The target is a bacterial DUF6922 domain-containing protein.

Target sequence: MKKMNTSNQTTKLPNNLKKYFWDCDFESLNIKEYPVFIIERILNFGNLDSVRWLSFNTDETTIIRIINKSRNLTKKTKNYWETMLG

Starting minibinder sequence: NDLEELYKYGVEVAKILAEADDKNSPEYKKKKAEAEKIAEKSLEIIEEQMIVLEKILENSKNYSKEELKEKKEKVRRTFRIFFRLAQKLRPLIQ

All structures here are computed, and every change in binding is a prediction rather than a measurement.

## Design 1: Glu44 and Met50

In helix 2 of the starting binder, aspartate in place of Glu44 and glutamine in place of Met50 are predicted to leave binding about the same. Neither acid at 44 holds a steady contact. Like methionine, Gln50 lies against the target's Leu48 and Val51 and hydrogen-bonds to its Tyr80, so similar length may make up for greater polarity. The starting design remains the running best.

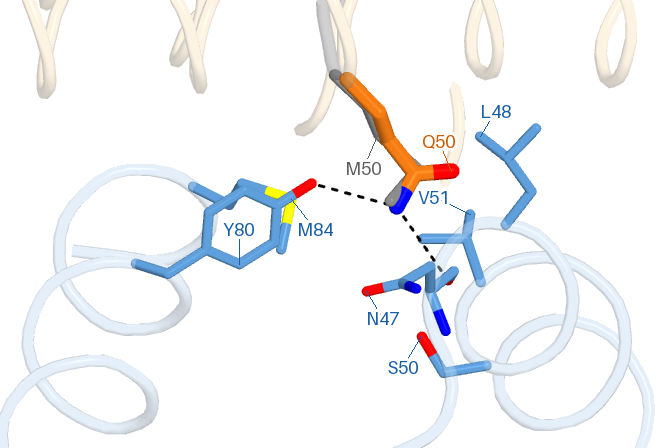
Glutamine in place of Met50 near the target's Leu48, Val51 and Tyr80, with the old side chain gray, the new one orange and target residues blue. The close-ups each come from a single predicted structure, whose polar contacts are dashed; only those that persist from model to model count as bonds in the text.

## Design 2: Lys72 and Ile93

Methionine in place of Lys72 and lysine in place of Ile93, both in binder helix 3, are predicted to impair binding. Lys72 originally rests on the target's Thr83, while Ile93 grazes its Phe56. The edited binder cannot be placed reliably, leaving the cause unclear, and both edits are dropped.

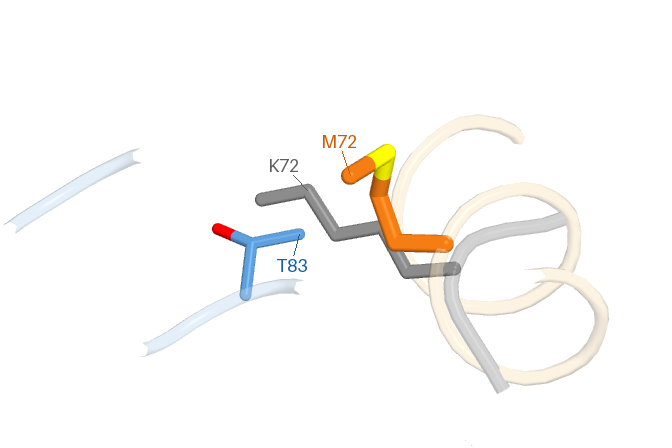
Methionine in place of Lys72, with the target's Thr83.

## Design 3: Glu47 and Arg90

With lysine in place of Glu47 in binder helix 2 and glutamine in place of Arg90 in helix 3, predicted binding hardly changes. Either residue at 47 touches the target's Leu48. Gln90 stays against the target's Phe56 but loses arginine's salt bridge to Asp59 and hydrogen bond to the Thr58 backbone. New contacts from the binder's Phe79 to the target's Val51 and Trp81 may compensate. The running best stands.

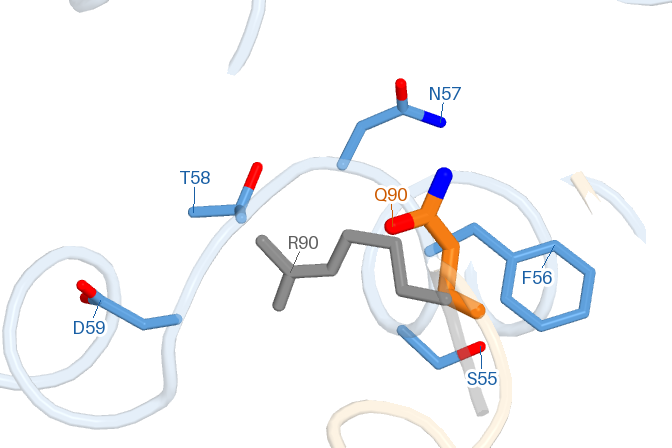
Glutamine in place of Arg90 beside the target's Phe56, Thr58 and Asp59.

## Design 4: Arg90

Leucine in place of the binder's Arg90 is predicted to impair binding, and no dependable complex emerges. Leucine can neither pair with the target's Asp59 nor donate a side-chain hydrogen bond to its backbone. Since glutamine is tolerated in design 3, lost polarity may matter more here than lost charge. Arginine stays.

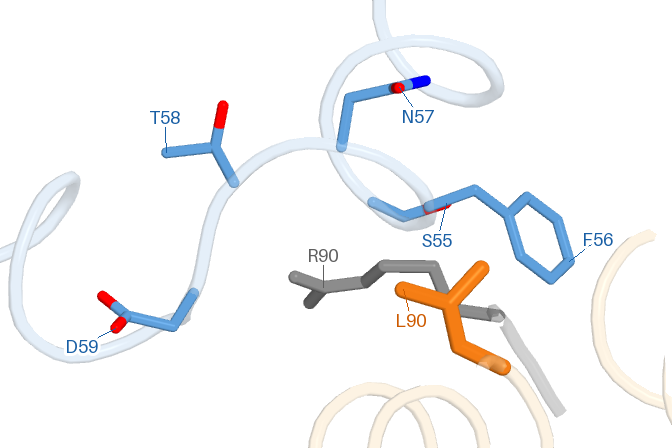
Leucine in place of Arg90, with target residues Ser55 through Asp59.

## Design 5: Phe79, Phe82 and Ala86

Three edits in binder helix 3, tyrosine in place of Phe79, serine in place of Phe82 and valine in place of Ala86, are predicted to improve binding greatly. Tyr79 keeps phenylalanine's contacts with the target's Met84 and Leu85 and also reaches Trp81. Ser82 and Val86 both give up contact with the target's Ser55, while Val86 stays on Phe56.

Elsewhere, the binder's Met50 meets the target's Trp81, Val75 meets Met84, and Arg84 forms a salt bridge with Glu60. Removing a bulky ring may let the helices settle closer to this largely hydrophobic surface, though no single edit can be credited. All three enter the running best.

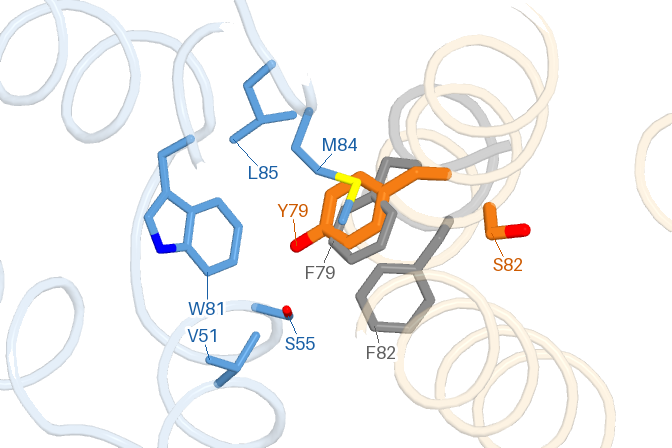
Tyrosine in place of Phe79 and serine in place of Phe82, near the target's Ser55, Trp81, Met84 and Leu85.

## Design 6: Arg76

On its own, methionine in place of Arg76 in binder helix 3 is predicted to impair binding severely. Arginine hydrogen-bonds to the backbone of the target's Thr83, near the end of a helix, where carbonyl oxygens often lack partners. Methionine has no side-chain donor and only brushes Thr83, Met84 and Gly86. The binder's Gln87 also loses its bonds to the target backbone, suggesting that Arg76 helps seat the whole helix. The edit is discarded.

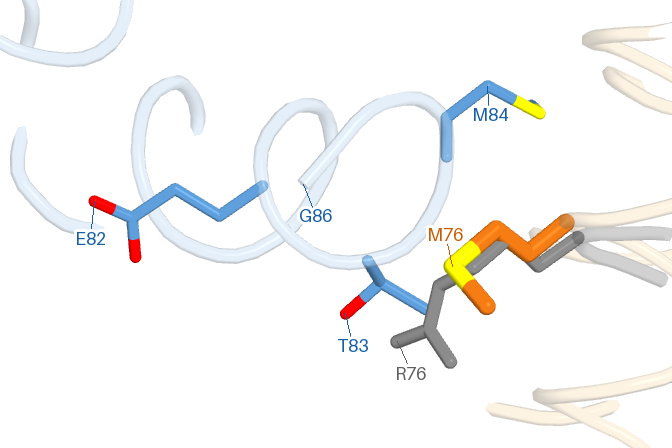
Methionine in place of Arg76 beside the target's Thr83, Met84 and Gly86.

## Design 7: Glu54

Valine in place of Glu54, in binder helix 2, makes little difference to predicted binding. Valine packs against the target's Tyr80, which glutamate scarcely reaches. Meanwhile the binder's Arg90 takes over from Gln87 in bonding to the target backbone at Ser55 and Thr58. The added hydrophobic contact brings no evident net gain, and the running best is unchanged.

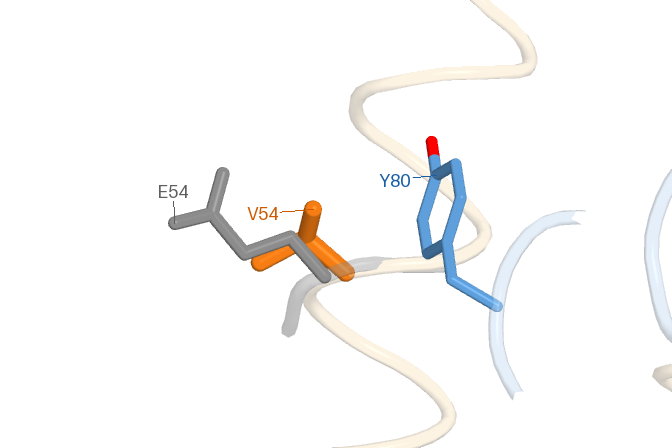
Valine in place of Glu54 next to the target's Tyr80.

## Design 8: Ile46 and Arg76

Tyrosine in place of Ile46 in binder helix 2 and tyrosine in place of Arg76 in helix 3 are predicted to impair binding sharply. Ile46 lightly touches the target's Val51 and Ser55, and Arg76 bonds to its Thr83 backbone, but the new binder has no trustworthy placement. Losing Arg76 could suffice, as in design 6, although a ring at 46 may also crowd the interface. Neither edit is kept.

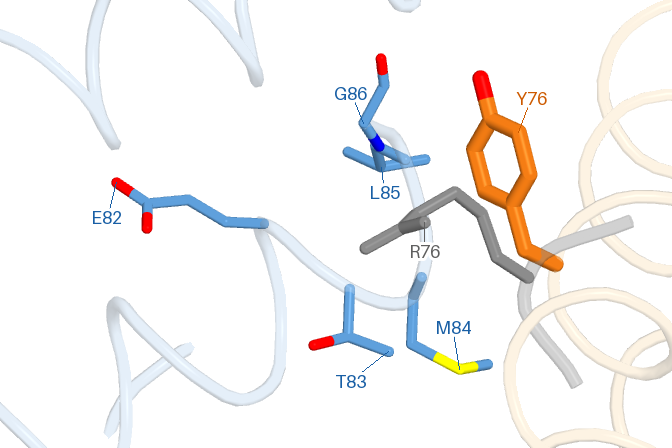
Tyrosine in place of Arg76, with target residues Glu82 through Gly86.

## Design 9: Met50, Arg84 and Arg90

Glutamine in place of Met50 in binder helix 2, with histidine in place of Arg84 and lysine in place of Arg90 in helix 3, is predicted to impair binding greatly. Met50 now lies among the target's Leu48, Val51, Trp81 and Met84, a setting that may suit glutamine less than in design 1. Short, mostly neutral histidine is also a poor substitute in Arg84's salt bridge to the target's Glu60, and lysine offers fewer donors than Arg90. With no reliable complex, these explanations cannot be separated. The running best stands.

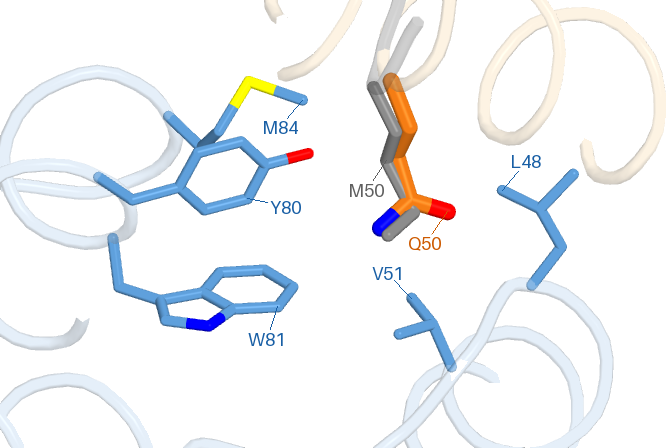
Glutamine in place of Met50, with the target's Leu48, Val51, Tyr80, Trp81 and Met84.

## Design 10: Glu44 and Glu54

Aspartate in place of Glu44 and serine in place of Glu54, both in binder helix 2, are predicted to improve binding. Asp44 forms a salt bridge with the target's Arg52, which the longer glutamate only skims. Ser54, like its predecessor, hardly touches the target's Tyr80. The bridge is a plausible contributor, but aspartate makes none in design 1 and is not tested alone. Both edits join the running best.

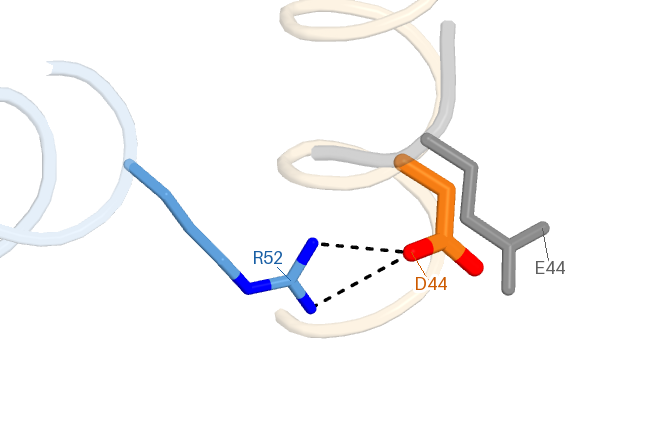
Aspartate in place of Glu44 beside the target's Arg52.

## Design 11: Gln49

Predicted binding is essentially unchanged by methionine in place of Gln49 in binder helix 2. Both side chains barely reach the target's Met84, so the extra hydrophobicity probably has little to act on. The salt bridge from the binder's Arg84 to the target's Glu60 disappears without apparent cost. The edit is not adopted.

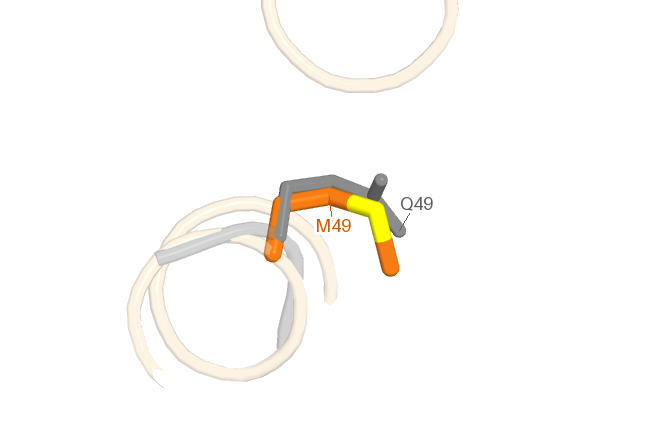
Methionine in place of Gln49, with no target residue close enough to be drawn.

## Design 12: Arg90, Ile93 and Gln94

Phenylalanine in place of Arg90 and threonine in place of Ile93 in binder helix 3, with asparagine in place of Gln94 just beyond it, are predicted to impair binding heavily. Phe90 still touches the target's Phe56 but loses the salt bridge to Asp59 and the backbone bonds to Phe56 and Asn57. Thr93 and Asn94 fall away from Phe56, and the binder's Asp44 loses the target's Arg52. A ring seems not to replace arginine's polar contacts, though the other edits may share the blame. All are dropped.

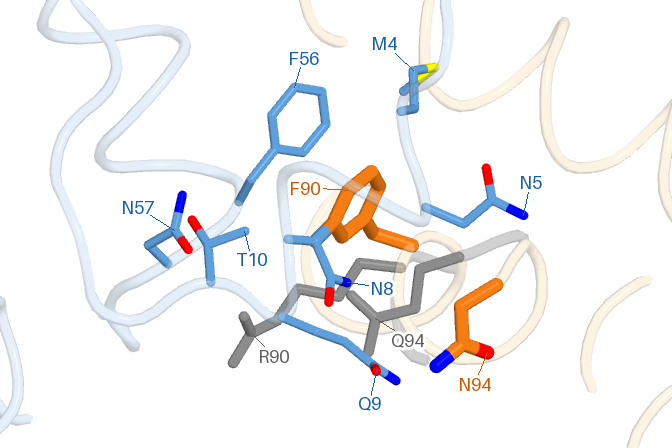
Phenylalanine in place of Arg90 and asparagine in place of Gln94, near the target's Phe56 and Asn57.

## Design 13: Asp44 and Phe83

Valine in place of Asp44 in binder helix 2 and tyrosine in place of Phe83 in helix 3 leave predicted binding about level. Val44 forfeits the salt bridge to the target's Arg52. Tyr83 keeps the ring's contacts with the target's Ser55, Glu60 and Ile63 and adds hydrogen bonds to the backbone of Thr58 and Glu60. Gain and loss may cancel, or both may be small. The running best is retained.

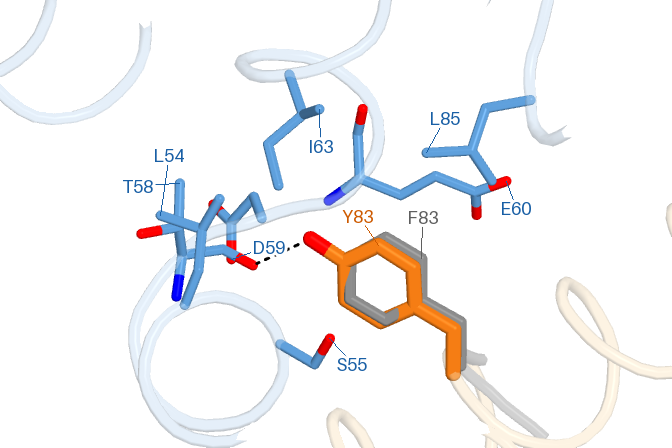
Tyrosine in place of Phe83 among the target's Ser55, Thr58, Glu60 and Ile63.

## Design 14: Val75, Arg90 and Ile93

In binder helix 3, phenylalanine in place of Val75, glutamine in place of Arg90 and valine in place of Ile93 are predicted to impair binding substantially. Phe75 still meets the target's Met84 and Val93 its Phe56, but Gln90 loses the Asp59 salt bridge and arginine's backbone bonds. The binder's Tyr79 also parts from the target's Trp81, perhaps displaced by the bulkier Phe75. Because glutamine at 90 is tolerated in design 3, it may not explain the loss alone. None is carried forward.

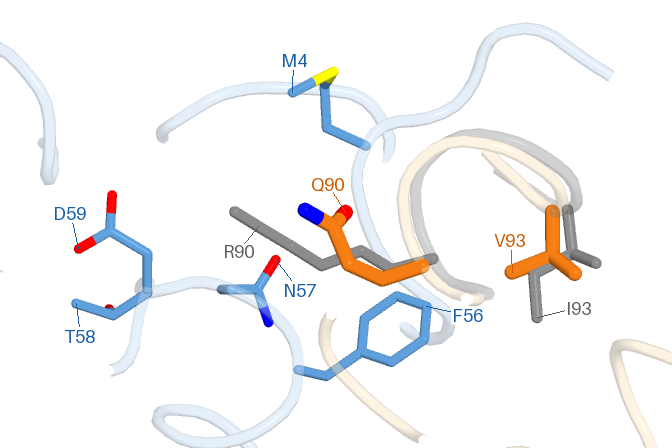
Glutamine in place of Arg90 and valine in place of Ile93, near the target's Phe56, Asn57 and Asp59.

## Design 15: Ile51, Val75 and Tyr79

Valine in place of Ile51 in binder helix 2, with serine in place of Val75 and glutamate in place of Tyr79 in helix 3, is predicted to impair binding markedly. Val51 keeps contact with the target's Leu48, but Ser75 leaves its Met84. Glu79 hydrogen-bonds to the target's Tyr80 and still touches Met84, while losing Trp81 and Leu85. The binder shifts, and its Met50 comes away from the target's Trp81. Polar and charged groups probably suit this hydrophobic patch poorly. The running best holds.

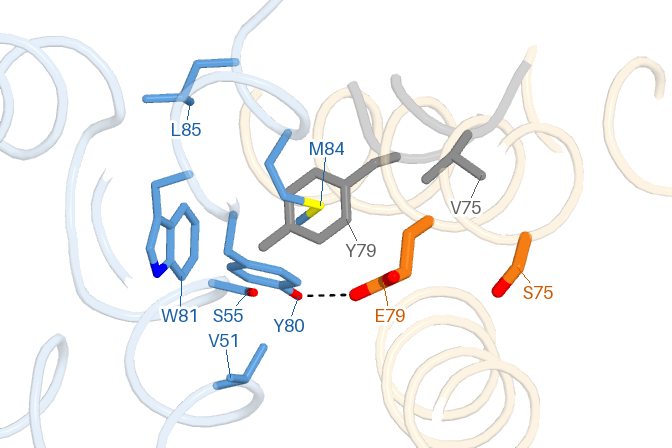
Glutamate in place of Tyr79 and serine in place of Val75, near the target's Tyr80, Trp81, Met84 and Leu85.

## Design 16: Arg84

Lysine in place of Arg84, in binder helix 3, is predicted to improve binding. Both residues form a salt bridge with the target's Glu60, and the only new contact is a distant hydrogen bond from the binder's Gln94 to the target's Phe56 backbone. The contacts do not clearly explain the gain. Lys84 enters the running best.

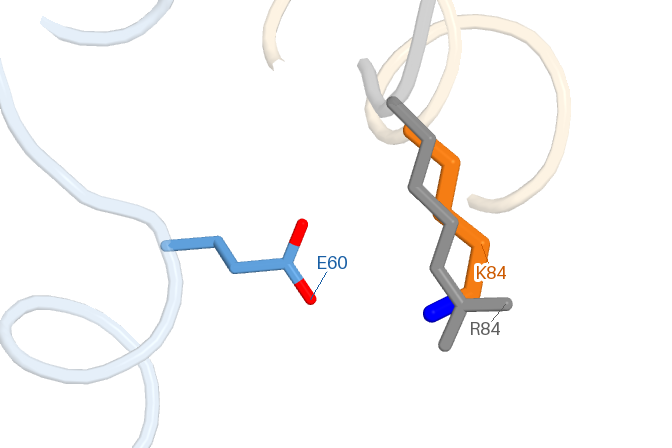
Lysine in place of Arg84 facing the target's Glu60.

## Design 17: Leu43, Arg76 and Lys84

Tyrosine in place of Leu43 in binder helix 2, with lysine in place of Arg76 and arginine in place of Lys84 in helix 3, is predicted to impair binding greatly. Tyr43 still lies against the target's Arg52, but the binder's Asp44 loses its salt bridge there. Arg84 keeps the bridge to the target's Glu60 while undoing design 16. Arg76 bonds to the target backbone at Glu82, Thr83 and Gly86, whereas lysine holds only Gly86. Arginine's broad guanidinium group may therefore matter beyond its charge, though that edit is not isolated. All three are discarded.

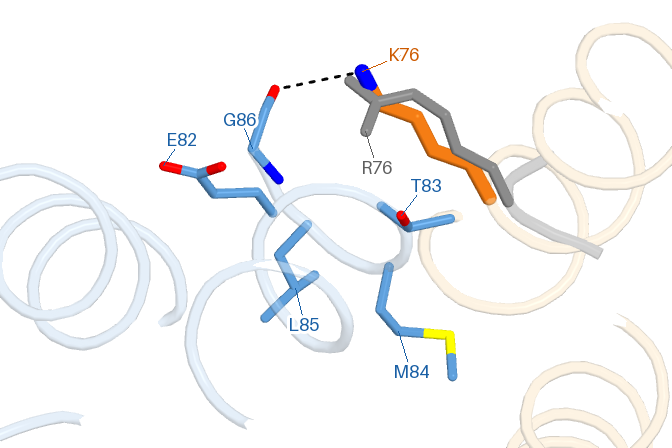
Lysine in place of Arg76 beside the target's Glu82, Thr83 and Gly86.

## What the target favors

Design 16 is the overall best, predicted to bind far better than the start through a confidently modelled interface. It carries Asp44, Ser54, Tyr79, Ser82, Lys84 and Val86.

Final sequence: NDLEELYKYGVEVAKILAEADDKNSPEYKKKKAEAEKIAEKSLDIIEEQMIVLSKILENSKNYSKEELKEKKEKVRRTYRISFKLVQKLRPLIQ

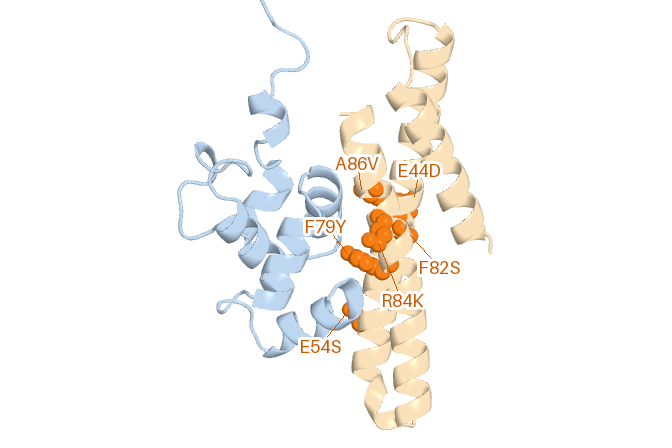
The final complex, with the target pale blue, the binder pale orange and side chains that differ from the start as orange spheres.

The predictions favor a hydrophobic center. Binder Met50, Leu53, Leu57, Val75 and Tyr79 cover the target's Leu48, Val51, Tyr80, Trp81, Met84 and Leu85. An aromatic ring at binder position 83 lies against the target's Ser55, Glu60 and Ile63, while binder Val86 and Ile93 meet its Phe56. Small serine at 82 accompanies the largest predicted gain, together with Tyr79 and Val86.

Around that center, the predictions favor donors for the target's backbone and partners for its charges. Arginine at binder position 76 has the clearest support, since every design replacing it fares far worse. Arg90, alongside Gln87, suits the target's stretch from Ser55 to Glu60. Lysine is preferred to arginine at binder position 84, opposite the target's Glu60, and aspartate at 44 may help by pairing with its Arg52.

The predictions argue against replacing Arg76, putting a hydrophobic residue at 90, or combining serine at 75 with an acid at 79. Extra hydrophobicity at the binder's peripheral positions 49 and 54 brings no predicted benefit.